On receptor-type tyrosine-protein phosphatase U, the binder covers a short helical turn and the loops around it. This surface offers a tyrosine ring, a proline, exposed backbone and several charged side chains. The binder is a 66-residue miniprotein that meets it with two helices.

Target sequence: MRAPKGLAFAEIQARQLTLQWEPLGYNVTRCHTYTVSLCYHYTLGSSHNQTVRECVKMERGVSRYTIKNLLPYRNVHVRLVLTNPEGRKEGKEVTFQTDEDGKSPL

Starting binder: SPSPAEYLLDLRNALIQYVFVRARVRAREAAGEEGEEAEEDEEDLRDIAAFLAENGFSEEFLESLQ

In silico complex, binder last:
């Protein structure tokens, strides 16, 4: 059992990222409990170089999510994680850069 | 066991998953790519197809999916 594949952006903004991935439909029919989490991190760019790390548990069958409250012009490192009773499987990390402030097309 | 609504969602997602995995398998074959990821996707494609067949989707129907 593997983490979902195909992680890509659907929309990039200055303070939000909308991401999508290939769904896992057939996996849930094996009578196993699976959790998909979207995990991301980025640096604040302060003198301390602090890293923000978050994981969000997805609802059943969800294959799209918007990360909010981001900083503009930051590399956000994202991976999908599958968790089941047998263990934890991480997908490949993909990096997305938020837009500069004021670049939204409105 | 899933509710009827959850079951239908799982079937819809399995059909979408089938199309994505099939496209990736075909692209790798065209490029001559081999390895663990290629073998994993080929196994996944067989498993998804078997699940869909168990749920009433013929091979002809699956071949027609875009």
């Amino acid at each position: 059992m593997r983490a979902p594949k195909g992680l890509a952006f659907a929309e990039i903004q200055a303070r939000q990222l909308t991401l999508q991935w290939e769904p896992l439909g057939y996996n849930v029919t094996r009578c196993h409990t699976y959790t998909v989490s979207l995990c991301y991190h980025y640096t604040l760019g302060s003198s301390h170089n602090q890293t923000v790390r978050e994981c969000v548990k997805m609802e059943r069958g969800v294959s799209r999510y918007t990360i909010k409250n981001l900083l503009p012009y930051r590399n956000v490192h994202v991976r999908l994680v599958l968790t089941n009773p047998e263990g934890r499987k991480e997908g490949k990390e993909v990096t997305f850069q938020t837009d500069e402030d004021g670049k939204s097309p409105l | 066991s899933p509710s009827p609504a959850e079951y239908l969602l799982d079937l819809r997602n399995a059909l979408i998953q089938y199309v994505f995995v099939r496209a990736r398998v075909r692209a790798r074959e065209a490029a001559g790519e081999e390895g663990e990821e290629a073998e994993e996707d080929e196994e996944d494609l067989r498993d998804i197809a078997a699940f869909l067949a168990e749920n009433g989707f013929s091979e002809e129907f699956l071949e027609s999916l875009q």

Every structure and binding outcome described here comes from computation, and none from measurement. Each mutant is built on the current lead, the best binder so far, and compared with it. The changed residues always belong to the binder.

The first mutant has arginine in place of Glu6 and glutamate in place of both Asp44 and Asp47. Originally, Glu6 rests against target Arg60, Asp44 forms a salt bridge with target Arg2, and Asp47 lies on target Tyr26. Predicted affinity decreases sharply. No reliable bound arrangement emerges; repulsion between the new arginine and Arg60 may contribute.

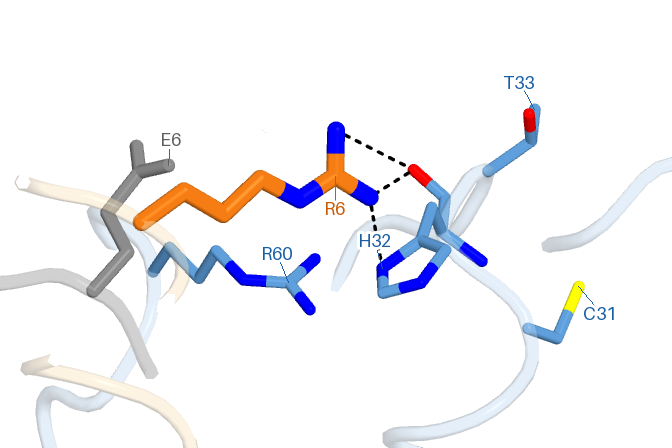
Arginine in place of Glu6 near target His32 and Arg60, with the old side chain gray, the new one orange and target residues blue. The close-ups each come from a single predicted structure, whose polar contacts are dashed; the text follows the consensus of the predictions, so the two can differ.

Next comes isoleucine in place of Leu9, a first-helix residue lying against target Gly61. The change is predicted to be neutral and is not kept. Isoleucine only grazes target Arg60 and Gly61, suggesting that close packing here matters little.

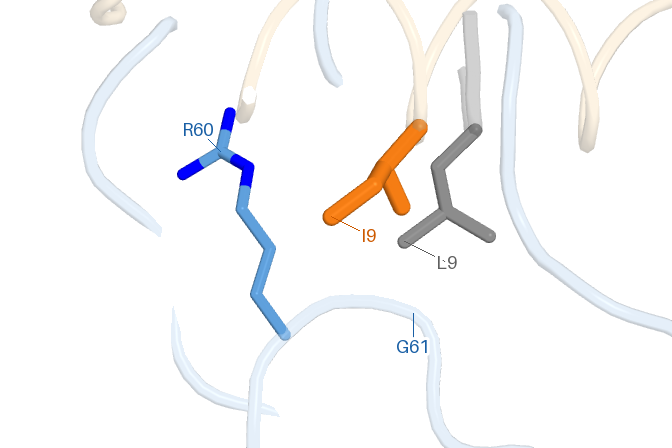
Isoleucine in place of Leu9, beside target Arg60 and Gly61.

Another mutant puts tryptophan in place of both Arg24 and Ile48, and tyrosine in place of Phe51. Arg24 pairs with target Glu22 near target Lys5, while the other two touch target Tyr26. It is predicted to bind much more weakly. Its placement is uncertain, perhaps because the larger rings crowd the interface.

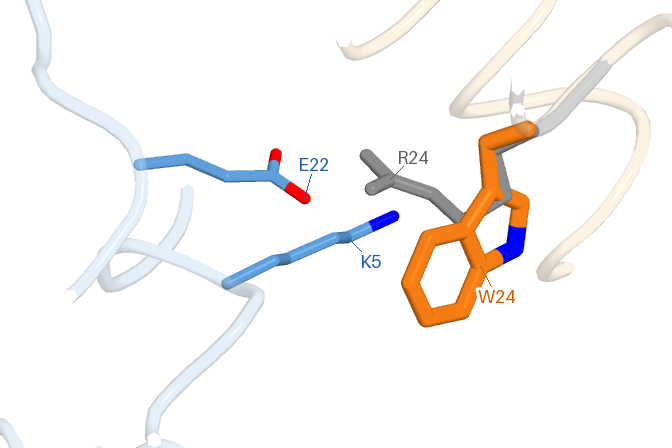
Tryptophan in place of Arg24, overlaid on the earlier pose near target Lys5 and Glu22.

Asparagine in place of Ile48 alters a second-helix contact with target Tyr26. This is expected to enhance affinity, and the mutant becomes the current lead. Asn48 hydrogen-bonds to the backbone of Tyr26, so its amide probably satisfies a polar group that a hydrocarbon side chain cannot.

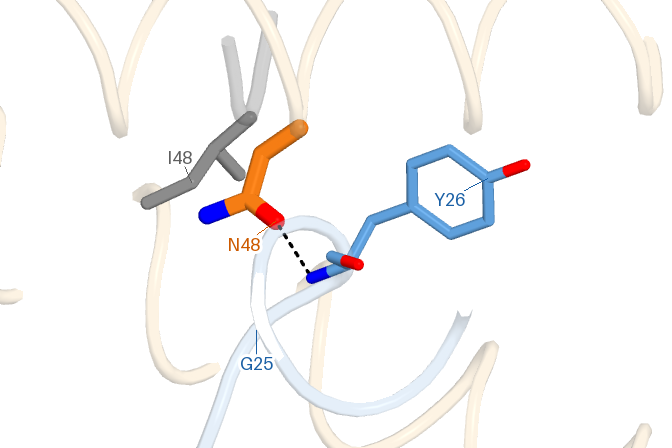
Asparagine in place of Ile48, beside target Gly25 and Tyr26.

Three changes follow: glycine in place of Ser1, isoleucine in place of Leu9 and phenylalanine in place of Asp47. Ser1 brushes target His32, Leu9 meets target Gly61, and Asp47 now touches target Asn27 and pairs with target Arg30. Predicted affinity increases greatly, and all three are carried forward. Phe47 lies against target Tyr26, Asn27 and Arg30, whereas Gly1 and Ile9 make scant contact. The ring's broad packing is the likeliest cause, though this mutant does not isolate it.

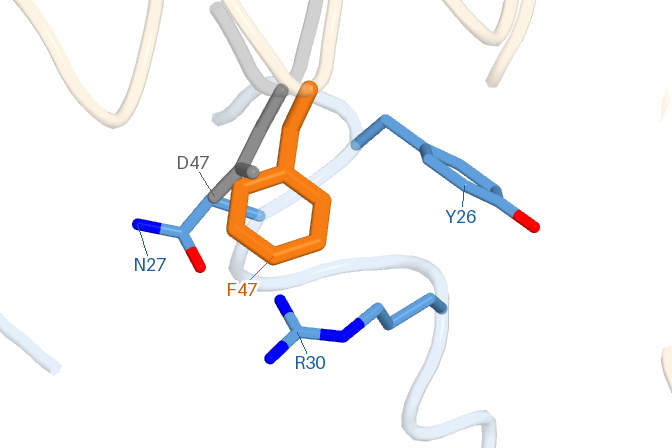
Phenylalanine in place of Asp47, beside target Tyr26, Asn27 and Arg30.

Glutamine in place of Glu6 and methionine in place of Phe51 alter residues resting on target Arg60 and Tyr26, respectively. The pair is predicted to be deleterious. Both contacts persist, but binder Gln17 loses its hydrogen bond to the backbone of target Gly25. Methionine may support the neighboring contacts less well than a rigid ring.

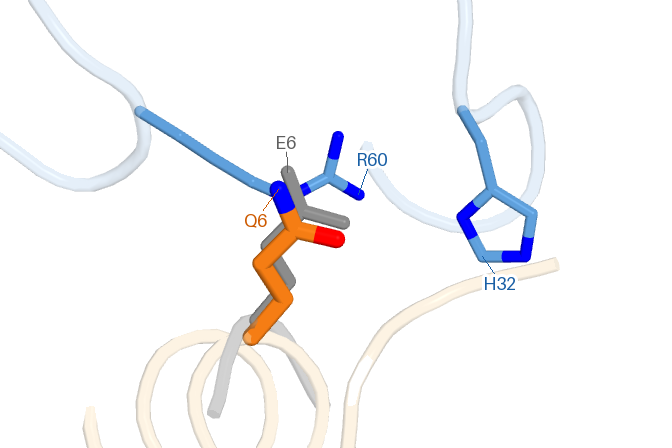
Glutamine in place of Glu6, near target His32 and Arg60.

The next mutant carries threonine in place of both Ala14 and Phe47, with glycine in place of Glu43. Ala14 skims target Gly25 and Tyr26, Glu43 touches target Asn27, and Phe47 covers the helical turn. It is predicted to bind more weakly. Thr14 gains a hydrogen bond to the Tyr26 backbone, but Gly43 has no lasting contact and Thr47 misses target Arg30. The lost packing plausibly outweighs the new bond.

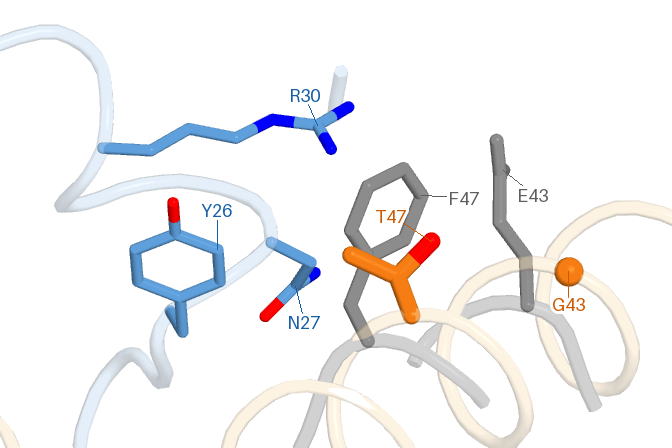
Threonine in place of Phe47 and glycine in place of Glu43, near target Tyr26, Asn27 and Arg30.

Glutamate in place of Phe47 changes only the residue spanning target Tyr26, Asn27 and Arg30. This is expected to reduce affinity greatly. Glutamate keeps the Asn27 contact and forms a salt bridge with Arg30, but leaves Tyr26. Aromatic packing appears to be worth more here than an ion pair, which must compete with water.

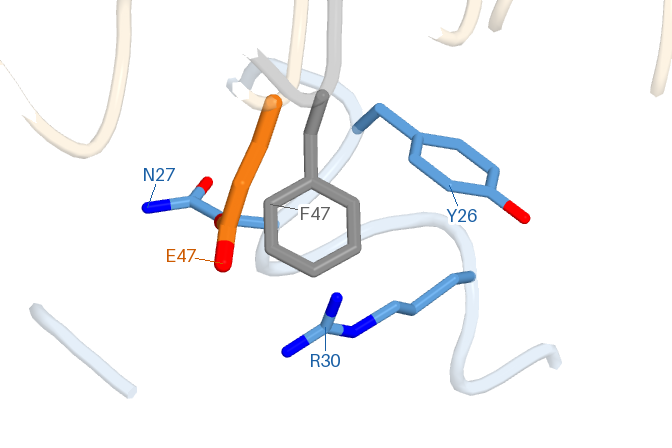
Glutamate in place of Phe47, beside target Tyr26, Asn27 and Arg30.

Methionine in place of Gln17 exchanges the residue that hydrogen-bonds to the backbone of target Gly25. The mutant is predicted to bind far more weakly. Methionine touches target Pro23 and Gly25 without making that bond. Because the two side chains are similar in size, the missing amide is the probable cause.

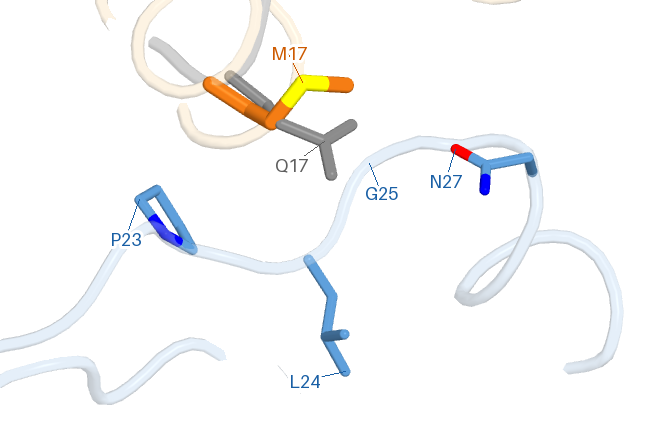
Methionine in place of Gln17, near target Pro23, Leu24 and Gly25.

Alanine in place of Glu40 accompanies glutamine in place of Phe51. Glu40 forms salt bridges with target Arg2 and Lys5, and Phe51 leans on target Tyr26. Predicted affinity decreases. The new residues still touch Arg2 and Tyr26, but both bridges disappear, as does binder Gln17's hydrogen bond to the target backbone. Either change could be responsible.

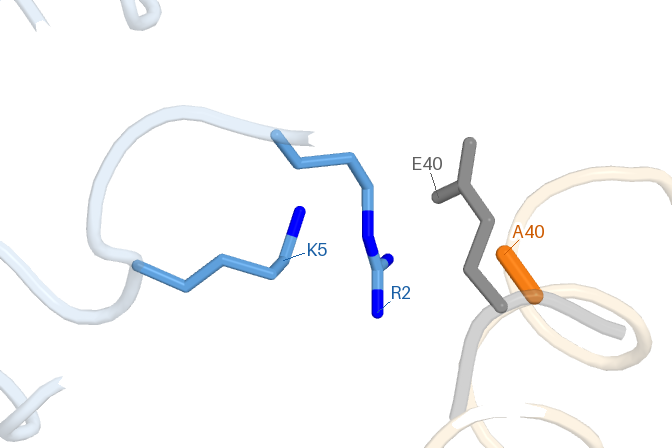
Alanine in place of Glu40, near target Arg2 and Lys5.

In the binder's opening loop, tyrosine in place of Pro2 alters a contact with target His32. The change is predicted to be deleterious. Tyrosine touches the same histidine, and the contacts offer no explanation.

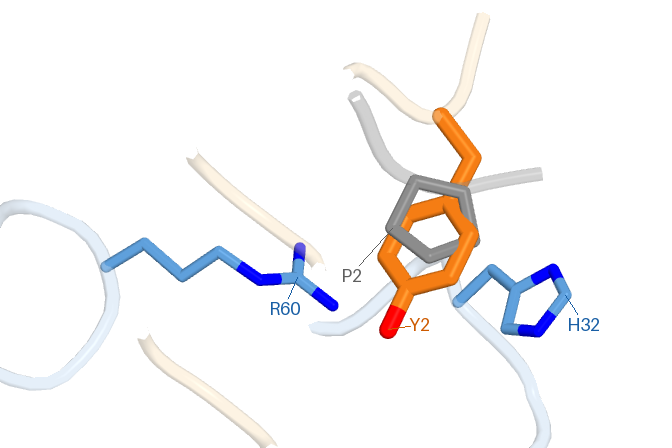
Tyrosine in place of Pro2, near target His32 and Arg60.

A first-helix mutant has alanine in place of Glu6 and asparagine in place of Arg24. Glu6 touches target Arg60, while Arg24 pairs with target Glu22 but sits close to the positive target Lys5. It is predicted to bind more tightly and becomes the current lead. Both new residues make only glancing contact; binder Asp41 gains a salt bridge to target Arg2, while binder Glu40 loses one to Lys5. Relief of charge repulsion may explain the gain, although the two changes are not separated.

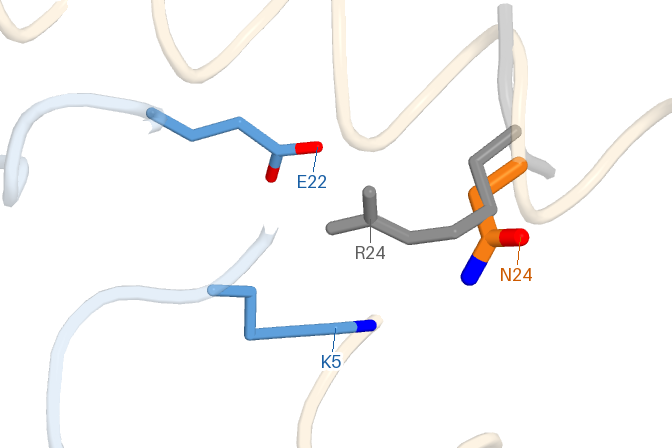
Asparagine in place of Arg24, near target Lys5 and Glu22.

Arginine in place of Asp44 comes with methionine in place of Phe47 and tyrosine in place of Phe51. Asp44 pairs with target Arg2 and hydrogen-bonds to target Asn27, and both rings touch target Tyr26. Predicted affinity decreases steeply. The complex cannot be modelled with confidence, possibly because a positive charge now faces Arg2 and one ring is gone.

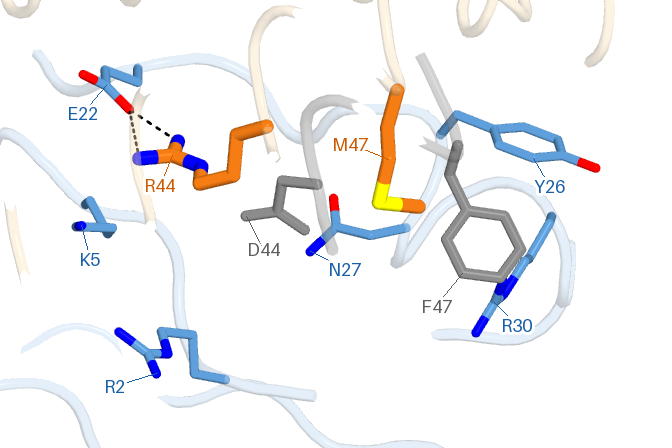
Methionine in place of Phe47 and arginine in place of Asp44, near target Arg2, Tyr26, Asn27 and Arg30.

Another combination puts valine in place of both Ile16 and Asn48, and lysine in place of Phe51. Ile16 sits on target Pro23, while Asn48 and Phe51 engage target Tyr26. It is predicted to be strongly deleterious. No dependable pose results. Valine's side chain cannot reproduce Asn48's hydrogen bond, which may be one of several losses.

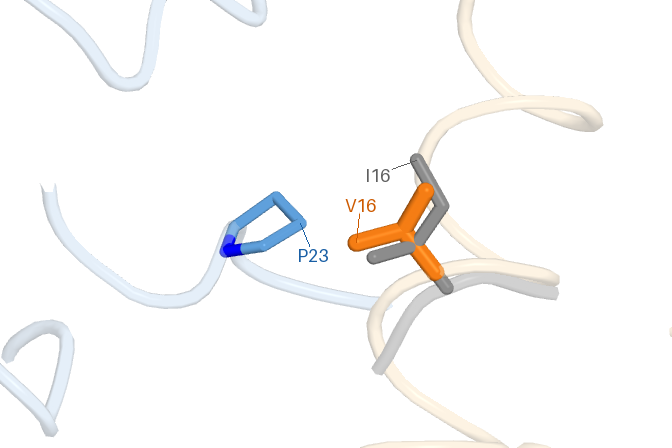
Valine in place of Ile16, overlaid on the earlier pose beside target Pro23.

Asparagine in place of both Arg12 and Phe51 is combined with tyrosine in place of Glu40. Arg12 grazes target Gly61, Phe51 contacts target Tyr26, and Glu40 pairs with target Arg2. The mutant is predicted to bind much more weakly. The binder shifts, with Asn12 out of contact and Tyr40 and Asn51 still beside the old partners. Binder residues 37, 40 and 41 each lose a salt bridge, which probably contributes.

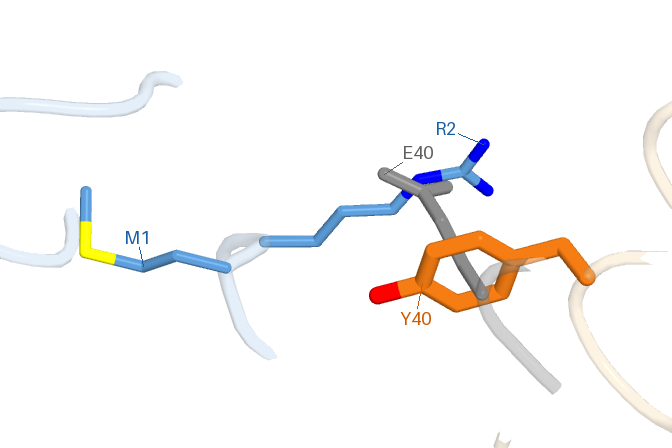
Tyrosine in place of Glu40, near target Met1 and Arg2.

Next are lysine in place of both Arg12 and Glu37, and glycine in place of Glu43. The old residues respectively brush target Gly61, pair with target Lys5 and touch target Asn27. Together the changes are expected to reduce affinity markedly. None of the replacements holds a steady contact. Reversing the charge near Lys5 is probably costly, and glycine may loosen the helix.

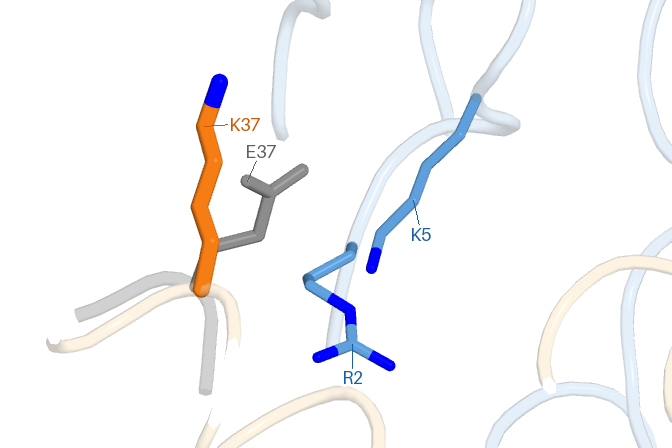
Lysine in place of Glu37, near target Arg2 and Lys5.

A further mutant has asparagine in place of Ile9 and glutamate in place of both Asp41 and Phe47. Ile9 skims target Arg60 and Gly61, Asp41 bridges target Arg2 and Lys5, and Phe47 covers the helical turn. Predicted affinity decreases greatly. The binder finds no convincing placement. Glutamate at position 47, already costly alone, could suffice to explain this.

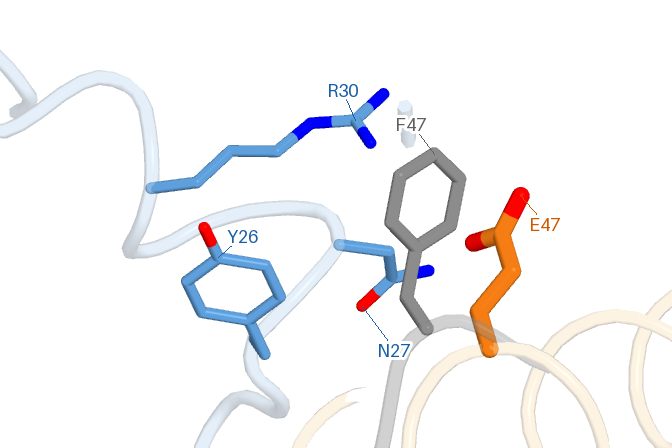
Glutamate in place of Phe47, with target Tyr26, Asn27 and Arg30.

Alanine in place of Glu40 joins leucine in place of Phe47 and tyrosine in place of Phe51. The acid pairs with target Arg2, and both rings meet target Tyr26. This mutant is predicted to bind far more weakly. Tyr51 retains its contact, but Ala40 forms no salt bridge and Leu47 reaches only target Asn27. Hydrophobicity alone may be insufficient at position 47, though the other changes cloud that inference.

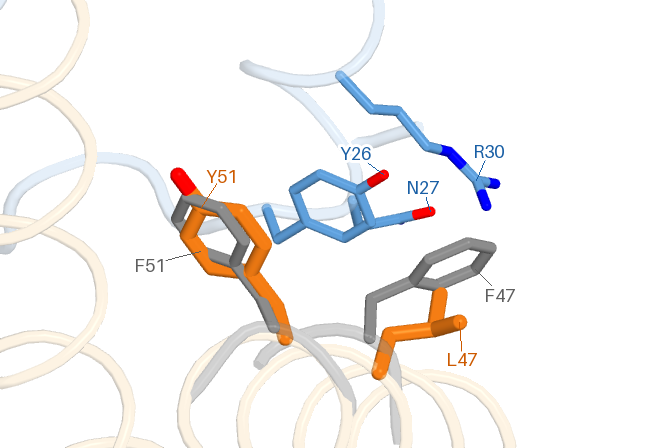
Leucine in place of Phe47 and tyrosine in place of Phe51, near target Tyr26, Asn27 and Arg30.

The best design overall carries Gly1, Ala6, Ile9, Asn24, Phe47 and Asn48, and is predicted to bind much more tightly than the starting binder, with a confidently modelled interface.

Final binder: GPSPAAYLIDLRNALIQYVFVRANVRAREAAGEEGEEAEEDEEDLRFNAAFLAENGFSEEFLESLQ

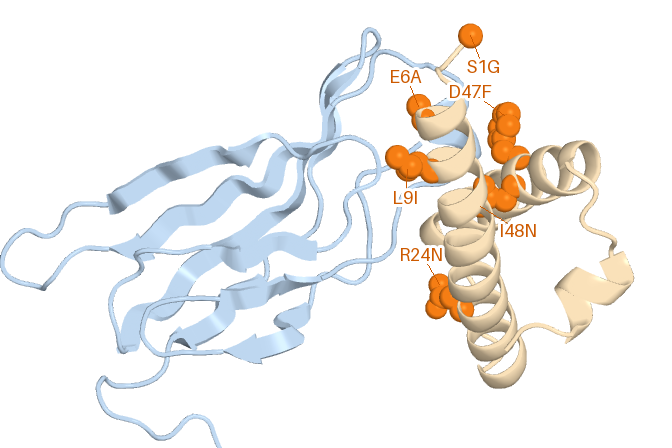
The whole final complex, with the target pale blue, the binder pale orange and side chains that differ from the start as orange spheres.

The predictions favor a binder that combines rings and amides around the target's helical turn. Binder Phe47 spans target Tyr26, Asn27 and Arg30, while binder Gln17 and Asn48 hydrogen-bond to the backbone of target Gly25 and Tyr26, respectively. Single changes support all three choices. Phenylalanine also appears preferable at binder position 51, although it is never varied alone.

Around this center, the predictions favor binder acids at positions 37, 40, 41 and 44, facing target Arg2 and Lys5, with binder Glu43 against target Asn27. On the first helix, Asp10 pairs with target Arg60, Asn13 bonds to the backbone of target Gly61, and Ile16 and Phe20 rest on target Pro23 and Glu22, though their individual worth is untested. Smaller neutral residues at positions 6 and 24 are favored as a pair. The changes to avoid are those that bring positive charge near the target's basic residues, remove the ring at position 47, or trade a backbone-binding amide for a nonpolar side chain.